Reading a helical surface: what a small binder meets on an aryl-sulfate sulfotransferase

Let's begin with the surface the binder covers. It is mostly greasy, built from the sides of helices, with a flexible chain start at one edge and a few charges around the rim. The target is an aryl-sulfate sulfotransferase from Undibacter mobilis, and the stretch shown may be only one domain of it.

Target sequence: MNSAITKRSVLINGHKTSISLEDMFWHALKDIAAVQRVSATALLVQINQTRGATNLSSAVRQFVMAYYINLVSDLRKSLTPGARAA

Across the middle lie the target's M24, F25, V64, M65, Y68, L71 and V72. The loop from M1 to I5 sits at one edge, L75, R76 and L79 at another, and D31 and E22 supply negative charge.

The binder is a minibinder of 88 residues, and its second helix does most of the covering.

Starting design: MESIIDEFKKKLREFIKYVENSEEAEDREDFAQLLLLIFLKYVVAAPERKLEKALEFAFDIRDNPDTYSPEQLKEVAEKFIEFLDELE

Backbone model:
Amino acid sequence: MNSAITKRSVLINGHKTSISLEDMFWHALKDIAAVQRVSATALLVQINQTRGATNLSSAVRQFVMAYYINLVSDLRKSLTPGARAA
Amino acid sequence: MESIIDEFKKKLREFIKYVENSEEAEDREDFAQLLLLIFLKYVVAAPERKLEKALEFAFDIRDNPDTYSPEQLKEVAEKFIEFLDELE
Repeated sequence: MNSAITKRSVLINGHKTSISLEDMFWHALKDIAAVQRVSATALLVQINQTRGATNLSSAVRQFVMAYYINLVSDLRKSLTPGARAA
Repeated sequence: MESIIDEFKKKLREFIKYVENSEEAEDREDFAQLLLLIFLKYVVAAPERKLEKALEFAFDIRDNPDTYSPEQLKEVAEKFIEFLDELE
């Protein structure tokens, strides 16, 4: 039993699609959706529109990772005000 | 309300179990990405806790995903749990 990855059925553009994600990535996706005040489904539609050839699960992982990397970058800037001088 | 540090440790323990339950070491990049997410999420959630060491590991993992074996990633998580225990 792999407790870290869960297969989930989601509705994308009227179609049920299967996504296999680690629980941590799934919960992070829901957290991002809540911050942006949209549903997780709406966020999945956005990701699906931009994924190109990447499978949906990989696209979600990339999206979540980029989101948090940007937040860490913003946090680092608030700790080092000189960064804005450039 | 449970602390952010308690959640961080809980997720690190879940990561360790995930690595231990995997029969294939070729998911190295997936393990690295998962551990990276854990570090980034909790550094962002508790910026006042001075988790710079977590950032150092996070960025090293991001930039060098093939450098860490699954066992080394598990060791990083284990050592970080010990570090978090010392914080409070």

In its model, the binder's L37 sits in the thick of things, against the target's M24, F25, V64, M65 and Y68. Around it, L34, L36, I38, L40 and V44 add more greasy contact, and K41 pairs its positive charge with the target's D31. The first helix reaches M24 and A4 through K11 and Y18, and the third reaches V72 and R76 through L55. One awkward spot is the binder's D30, which sits near the target's E22, like charge facing like.

Every structure here, and every gain, loss or tie, is a computer's estimate; nothing was measured. Each trial changes the best design so far, and its mutations are kept only if the variant is predicted to do better.

The first trial is Q33Y/L40V/K41Y, all on the binder's second helix. Q33 only grazes the target's F25 and M65, L40 lies against Y68 and V72, and K41 holds the salt bridge with D31. Toward the target, the variant is predicted to be by far the weaker binder. Its modelled pose is too uncertain to give new contacts. Y41 has no positive charge to offer D31, which probably contributes.

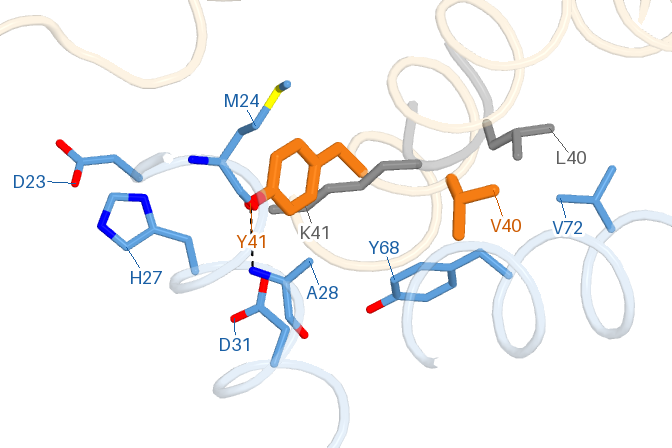
Close-up of L40V and K41Y, with the old side chains gray, the new ones orange and the target's D23, M24, H27, A28, D31, Y68 and V72 blue. The close-ups each come from a single predicted structure, whose polar contacts are dashed; some don't hold up in repeat predictions, and the text doesn't count them.

Next comes L36T/L37K/K41I. The binder's L36 touches the target's M65, L37 fills the central patch, and K41 pairs with D31. As far as binding the target goes, L36T/L37K/K41I is predicted to be strongly detrimental. The new contacts can't be read with any trust. A likely problem is K37, which brings a charge into greasy surroundings.

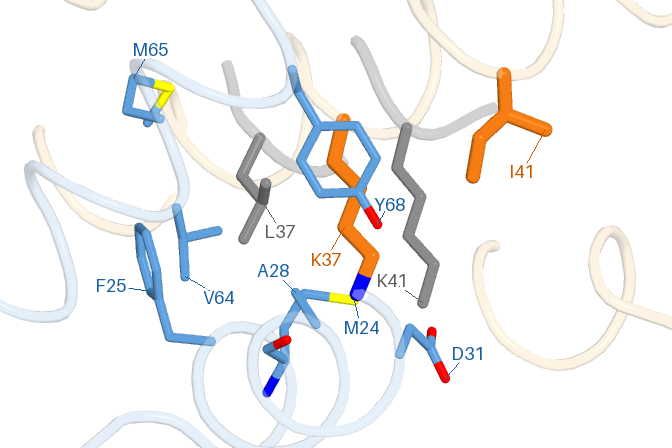
Close-up of L37K and K41I, with the variant laid onto the earlier design's pose, beside the target's M24, F25, A28, D31, V64, M65 and Y68.

The third trial is K11Y/L40R/Y42F. On the binder, K11 rests against the target's M24, L40 against Y68 and V72, and Y42 just brushes M24. The variant's predicted binding underperforms the best design so far by a wide margin. Again the model doesn't settle on a reliable arrangement. R40 puts a charge beside apolar V72, a plausible cost, though three mutations moved together.

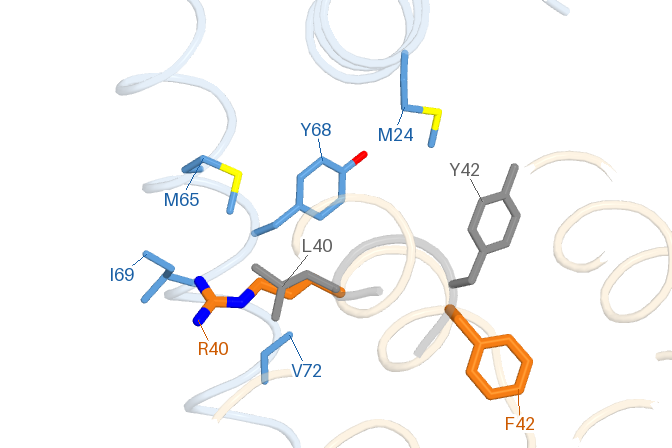
Close-up of L40R and Y42F, with the target's M24, M65, Y68, I69 and V72.

Trial four is L37M/L40K/K41F. These three binder residues cover the central patch, the Y68 and V72 spot, and D31. The annotation, as predicted: strongly affinity-reducing. No dependable contacts come out of the model. K40 adds a charge where the surface is greasy while F41 removes one where D31 wants it, so the charges probably now sit in the wrong places.

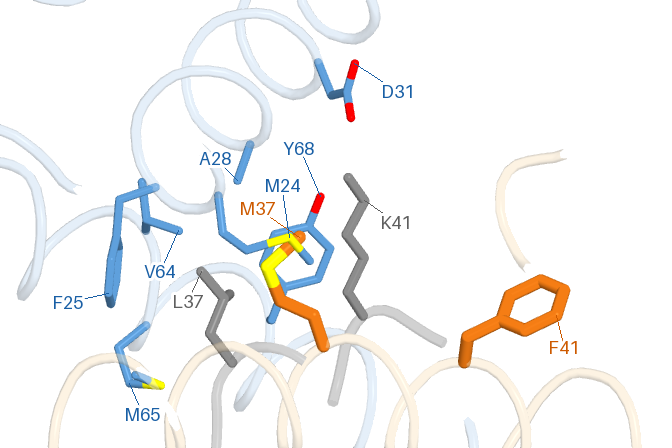
Close-up of L37M and K41F, with the variant laid onto the earlier design's pose, beside the target's M24, F25, A28, D31, V64, M65 and Y68.

Now we move to the binder's other helices, with N21G/E52R/F59T. N21 grazes the target's M1, E52 has no lasting contact, and F59 grazes V72. With these mutations in place, predicted binding falls, plainly but not drastically. The new contacts stay unclear. T59 is smaller and more polar than phenylalanine, so it may offer V72 less, but the trial can't separate the three.

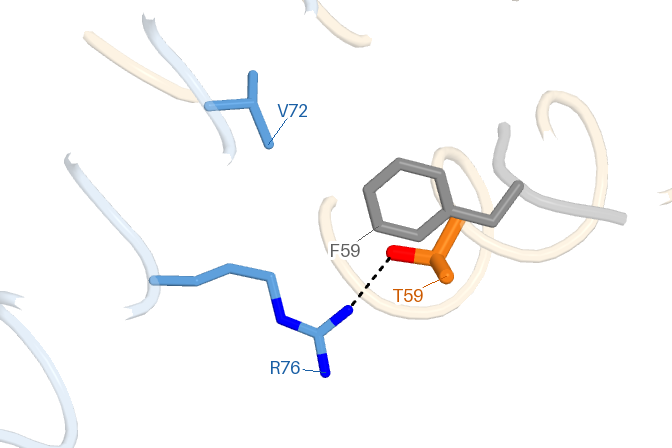
Close-up of F59T, with the target's V72 and R76.

Trial six is L36V/L40W/V44N. The binder's L36 meets the target's M65, L40 meets Y68 and V72, and V44 meets L71. Toward the target, this variant is predicted to be much the weaker binder. Its interface can't be modelled with confidence. N44 is polar where L71 offers only grease, which may be part of the trouble.

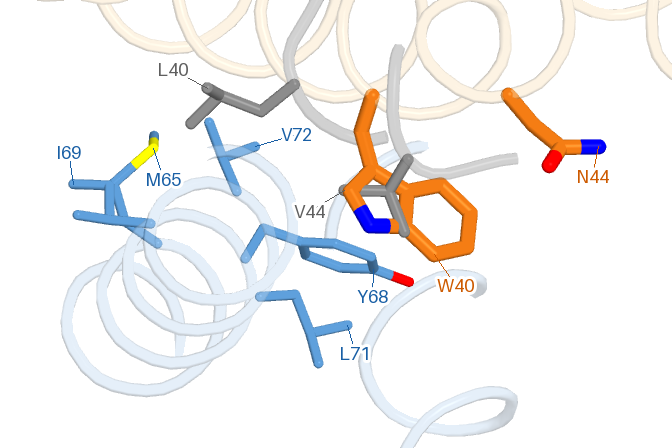
Close-up of L40W and V44N, with the variant laid onto the earlier design's pose, beside the target's M65, Y68, I69, L71 and V72.

In trial seven we have K11Y/K41R/L55I. K11 touches the target's M24, K41 forms the salt bridge with D31, and L55 lies against V72 and R76. As far as binding the target goes, the set is predicted to be beneficial, so all three mutations are carried forward. Y11 now reaches M1 as well as M24. R41 keeps the salt bridge and adds M24, A28 and Y68, while I55 holds its old contacts. Arginine keeps the positive charge and has more side chain to lay on the surface, a reasonable source of some of the gain.

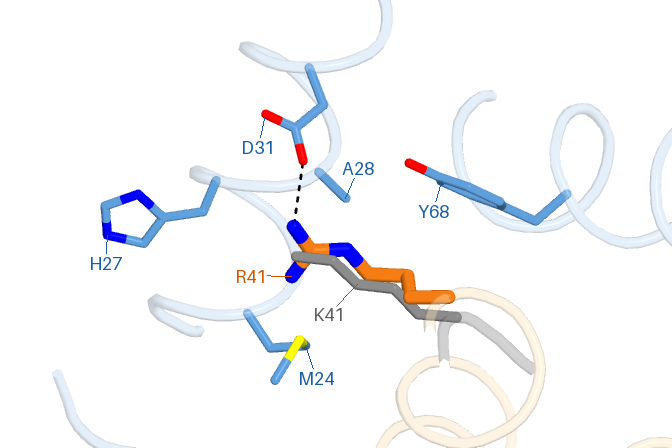
Close-up of K41R, with the target's M24, H27, A28, D31 and Y68.

Trial eight is Y11K/R41K/E52R. Here Y11 covers M1 and M24, R41 has the contacts we just met, and E52 brushes the target's T80. This variant's predicted binding underperforms the best design so far. K11 has no steady contact, and K41 keeps M24 and Y68 but loses A28 and the salt bridge. R52 still only brushes T80. The thinner contact at 11 and 41 probably matters, though the binder's L34 and L37 lose some contacts too.

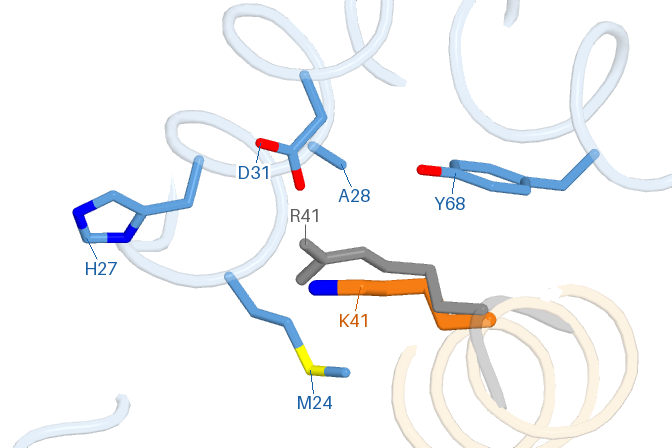
Close-up of R41K, with the target's M24, H27, A28, D31 and Y68.

Trial nine is L36I/L40I/F59V. In the current model, the binder's L36 touches M65, L40 touches Y68, I69 and V72, and F59 touches V72, S73 and R76. The predicted annotation for the set: strongly affinity-reducing. The variant's contacts are not reliable enough to describe. Isoleucine is as greasy as leucine but branches differently, so shape may count here as well as greasiness.

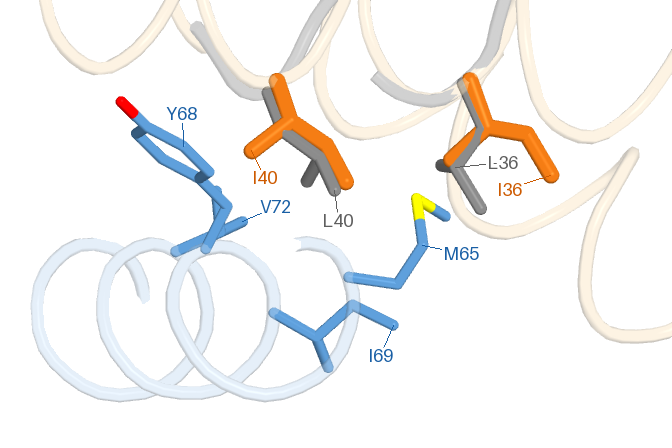
Close-up of L40I and L36I, with the target's M65, Y68, I69 and V72.

The tenth trial is Y11F/E14N/V43I. Y11 lies on M1 and M24, the binder's E14 skims M1, N2 and S3, and V43 touches V72. With these in place, predicted binding stays about level, and the best design so far is unchanged. F11 keeps M24 but lets go of M1, N14 still skims M1 and S3, and I43 stays on V72. An aromatic ring at 11 may be enough without tyrosine's hydroxyl.

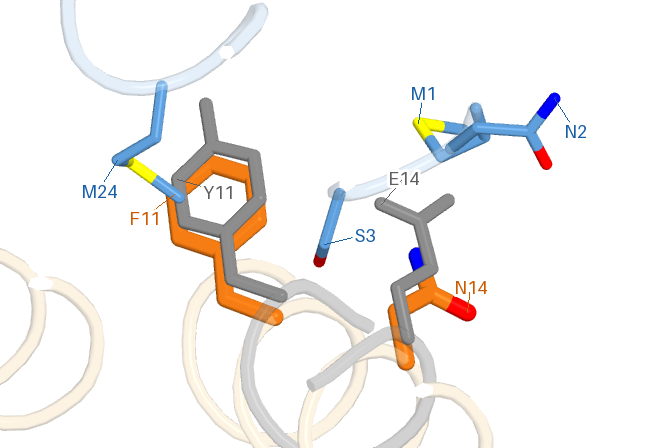
Close-up of Y11F and E14N, with the target's M1, N2, S3 and M24.

V43I returns in trial eleven, now as V43I/R62K/K74I. The binder's V43 touches V72, R62 touches the target's I69, and K74 touches nothing steadily. Toward the target, this variant is predicted to be the stronger binder, and its three mutations join the best design so far. Yet I43 and K62 show the same contacts as before, and I74 still has none. The contacts don't explain the gain.

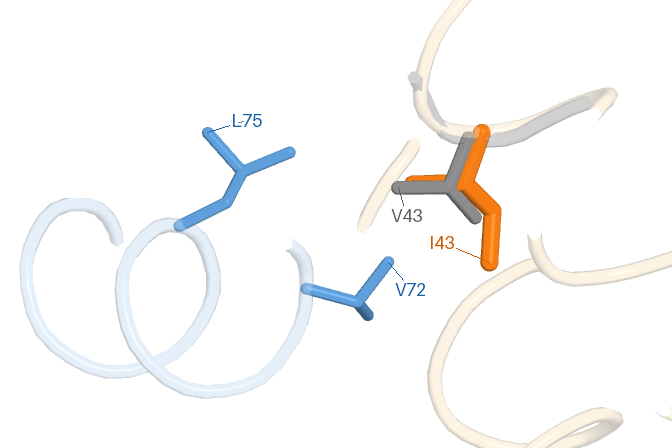
Close-up of V43I, with the target's V72 and L75.

Trial twelve is F8Y/D27R/L40M. Neither F8 nor D27 has a steady contact, while the binder's L40 lies on Y68, I69 and V72. As far as binding the target goes, the set is predicted to be beneficial, and all three mutations are kept. M40 holds those contacts and adds the target's M65. Y8 still touches nothing steadily, and R27 just grazes I5. Methionine is long, flexible and greasy, which probably suits this spot, but the trial doesn't isolate it.

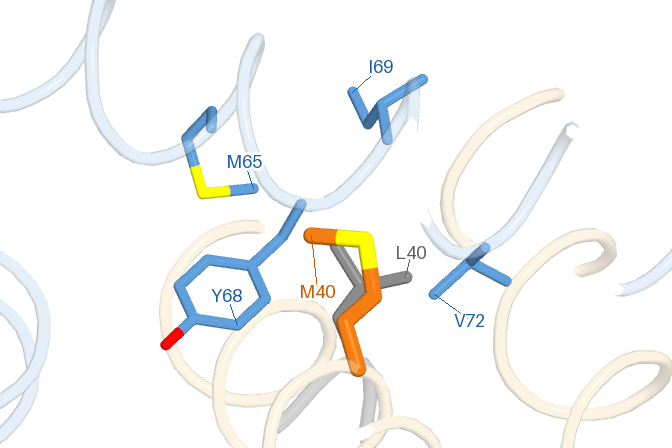
Close-up of L40M, with the target's M65, Y68, I69 and V72.

Trial thirteen is L37F/V44L/E52R. L37 still fills the central patch, V44 touches Y68 and L71, and E52 now lies on the target's L79. The variant's predicted binding falls far short of the best design so far. Curiously, F37 adds A28, L44 adds V72, and R52 gains a hydrogen bond to the backbone of L79. Meanwhile the binder's L34 loses M24 and F25, and Y18 loses A4. The bulkier side chains may be crowding their neighbors.

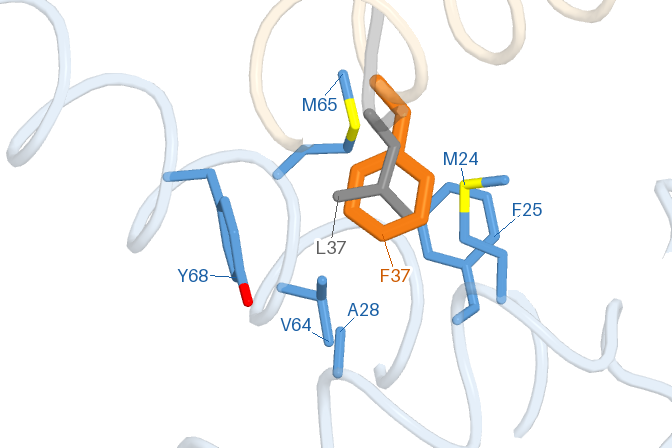
Close-up of L37F, with the target's M24, F25, A28, V64, M65 and Y68.

Trial fourteen is E14Y/F15Y/R41L. E14 touches M1 and hydrogen-bonds to its backbone, F15 grazes S3, and R41 covers M24, H27, A28 and Y68 while pairing with D31. The annotation, again a prediction: strongly affinity-reducing. The model leaves the new contacts unsettled. Leucine can't answer D31's charge, which likely hurts.

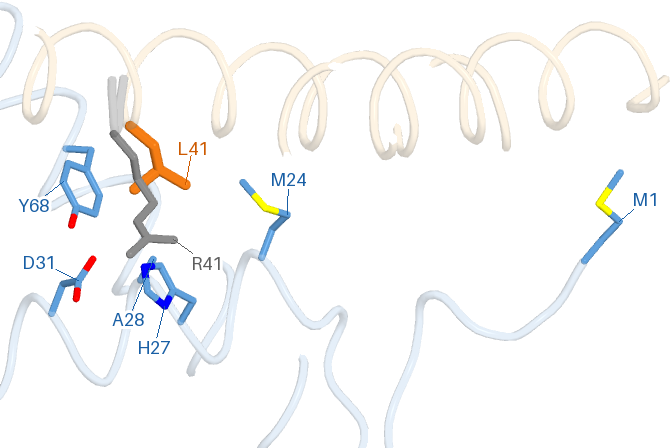
Close-up of R41L, with the target's M1, M24, H27, A28, D31 and Y68.

Trial fifteen is Y18F/L51A/F59W. The binder's Y18 lies on S3 and A4, L51 grazes L75 and L79, and F59 lies on S73 and R76. With these in place, predicted binding holds about level, so nothing is carried forward. F18 and A51 keep the contacts they inherit, and W59 adds I69 and V72. The larger aromatic surface brings no net gain, and the contacts don't say why.

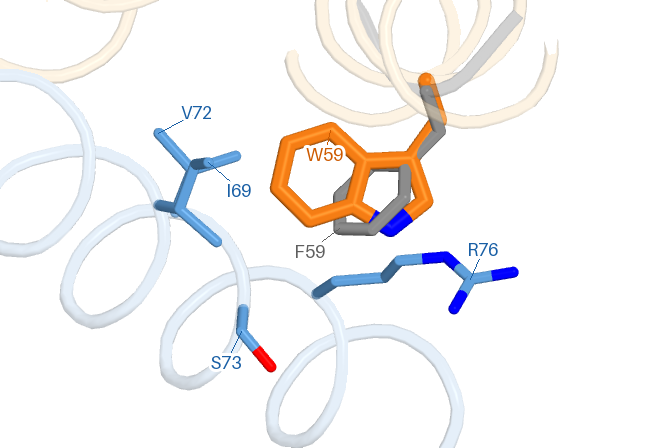
Close-up of F59W, with the target's I69, V72, S73 and R76.

Trial sixteen is Y11N/L34N/R41H. Y11 holds M1 and M24, the binder's L34 holds S3, M24 and F25, and R41 has its broad set of contacts plus the salt bridge. Toward the target, the variant is predicted to be the weaker binder. N11 keeps only M1, N34 keeps only M24, and H41 touches M1 and Y68 with a hydrogen bond to D31. Swapping greasy and aromatic surface for small polar groups probably costs something at 11 and 34.

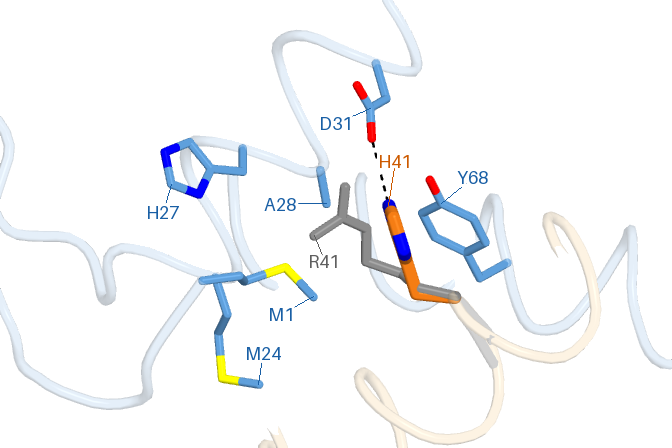
Close-up of R41H, with the target's M1, M24, H27, A28, D31 and Y68.

Trial seventeen is L37Y/I43L/F59Y. L37 sits in the central patch, I43 touches V72, and F59 touches S73 and R76. As far as binding the target goes, the set is predicted to be strongly detrimental. The model gives no trustworthy contacts. Tyrosine at 37 is larger than leucine and carries a polar hydroxyl, a likely poor match for that patch.

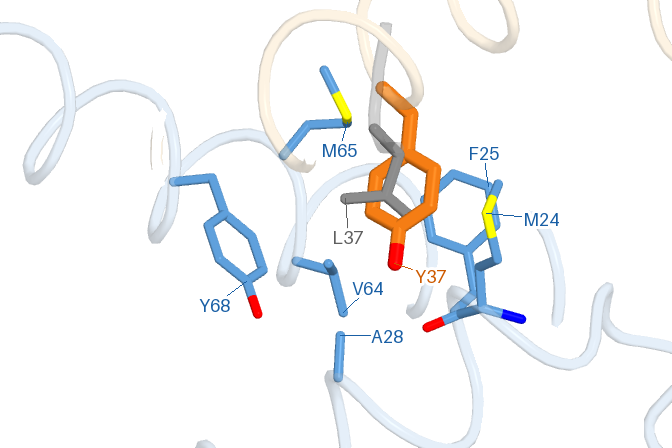
Close-up of L37Y, with the target's M24, F25, A28, V64, M65 and Y68.

Trial eighteen is Y11H/E14D/E52R. Y11 lies on M1 and M24, E14 touches M1 and bonds to its backbone, and E52 lies on L79. The variant's predicted binding roughly parallels the best design so far, which stands. H11 keeps both contacts. D14 merely skims M1, N2 and S3, while R52 keeps L79 and gains a hydrogen bond to its backbone. The binder's Q33 loses F25 and M65. Gains and losses may simply offset each other.

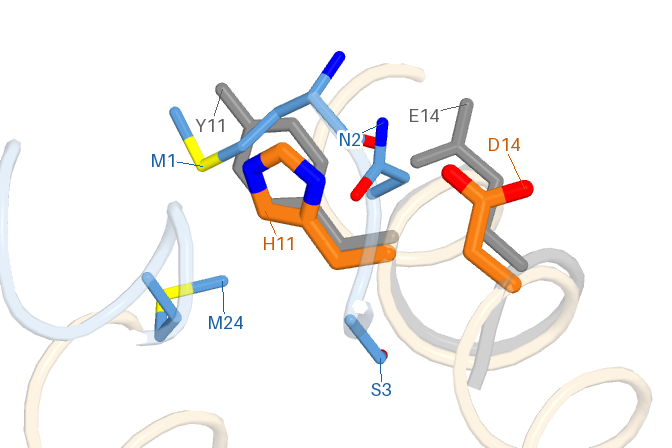
Close-up of Y11H and E14D, with the target's M1, N2, S3 and M24.

Trial nineteen is Y11L/E14D/L36A. Y11 and E14 have the contacts just described, and the binder's L36 lies on M65. The predicted annotation: strongly affinity-reducing. L11 still covers M1 and M24, D14 skims M1 and S3, and A36 barely reaches M65. Alanine is much smaller than leucine, so the lost greasy surface at 36 is a fair suspect, though not an isolated one.

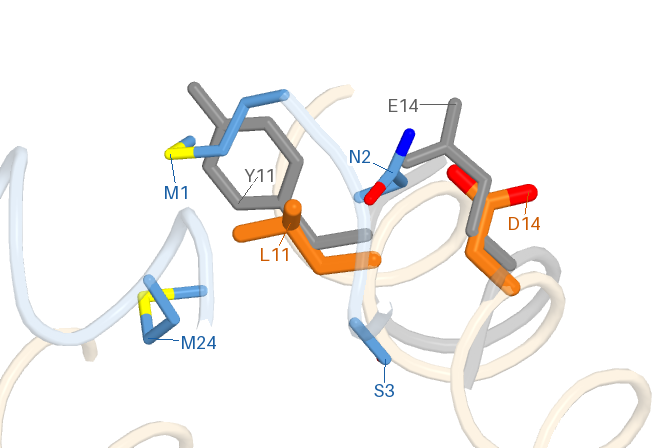
Close-up of Y11L and E14D, with the target's M1, N2, S3 and M24.

That was the last trial. The overall best is the design from trial twelve, predicted to bind far better than the start. It differs by F8Y, K11Y, D27R, L40M, K41R, V43I, L55I, R62K and K74I.

Final design: MESIIDEYKKYLREFIKYVENSEEAERREDFAQLLLLIFMRYIVAAPERKLEKAIEFAFDIKDNPDTYSPEQLIEVAEKFIEFLDELE

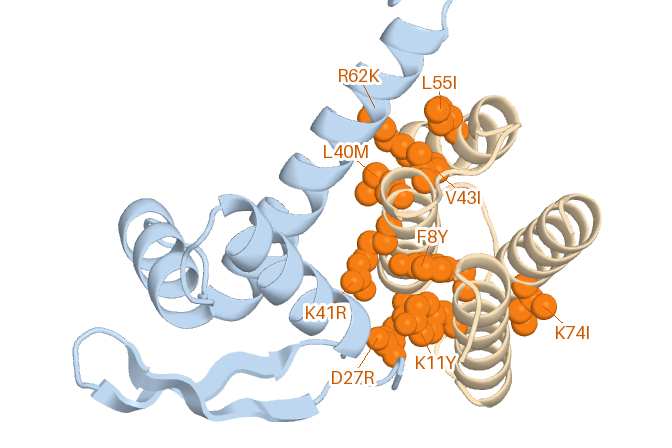
The whole final complex, with the target pale blue, the binder pale orange, and the side chains that differ from the start shown as orange spheres.

So what does this target want from a binder? The predictions favor a greasy second helix with one well-placed positive charge. At 37, keep leucine: lysine, methionine, phenylalanine and tyrosine all came with large predicted losses. At 36, leucine also looks best, since threonine, valine, isoleucine and alanine all did badly. At 40, methionine sits in the best design, while valine, isoleucine, tryptophan and charged residues went with large losses. At 44, valine is favored over asparagine or leucine. All of these mutations came in company, so the patterns are suggestive, not proof.

At 41, facing the target's D31, the predictions favor arginine. Uncharged tyrosine, isoleucine, phenylalanine and leucine came with large losses, and lysine and histidine with smaller ones. At 11, near M1 and M24, an aromatic ring seems to serve: tyrosine, phenylalanine and histidine ran about level, while lysine and asparagine appeared in weaker variants. At 34, greasy leucine looks safer than asparagine.

The edges are more forgiving. Phenylalanine at 18, alanine at 51 and tryptophan at 59 were tolerated together, and arginine at 52 fits in at least one level variant. What to avoid, on these predictions, is charge or polarity in the central patch, a lost positive charge opposite D31, and the belief that more contacts always mean better binding. Trial thirteen gained several and still fell far behind.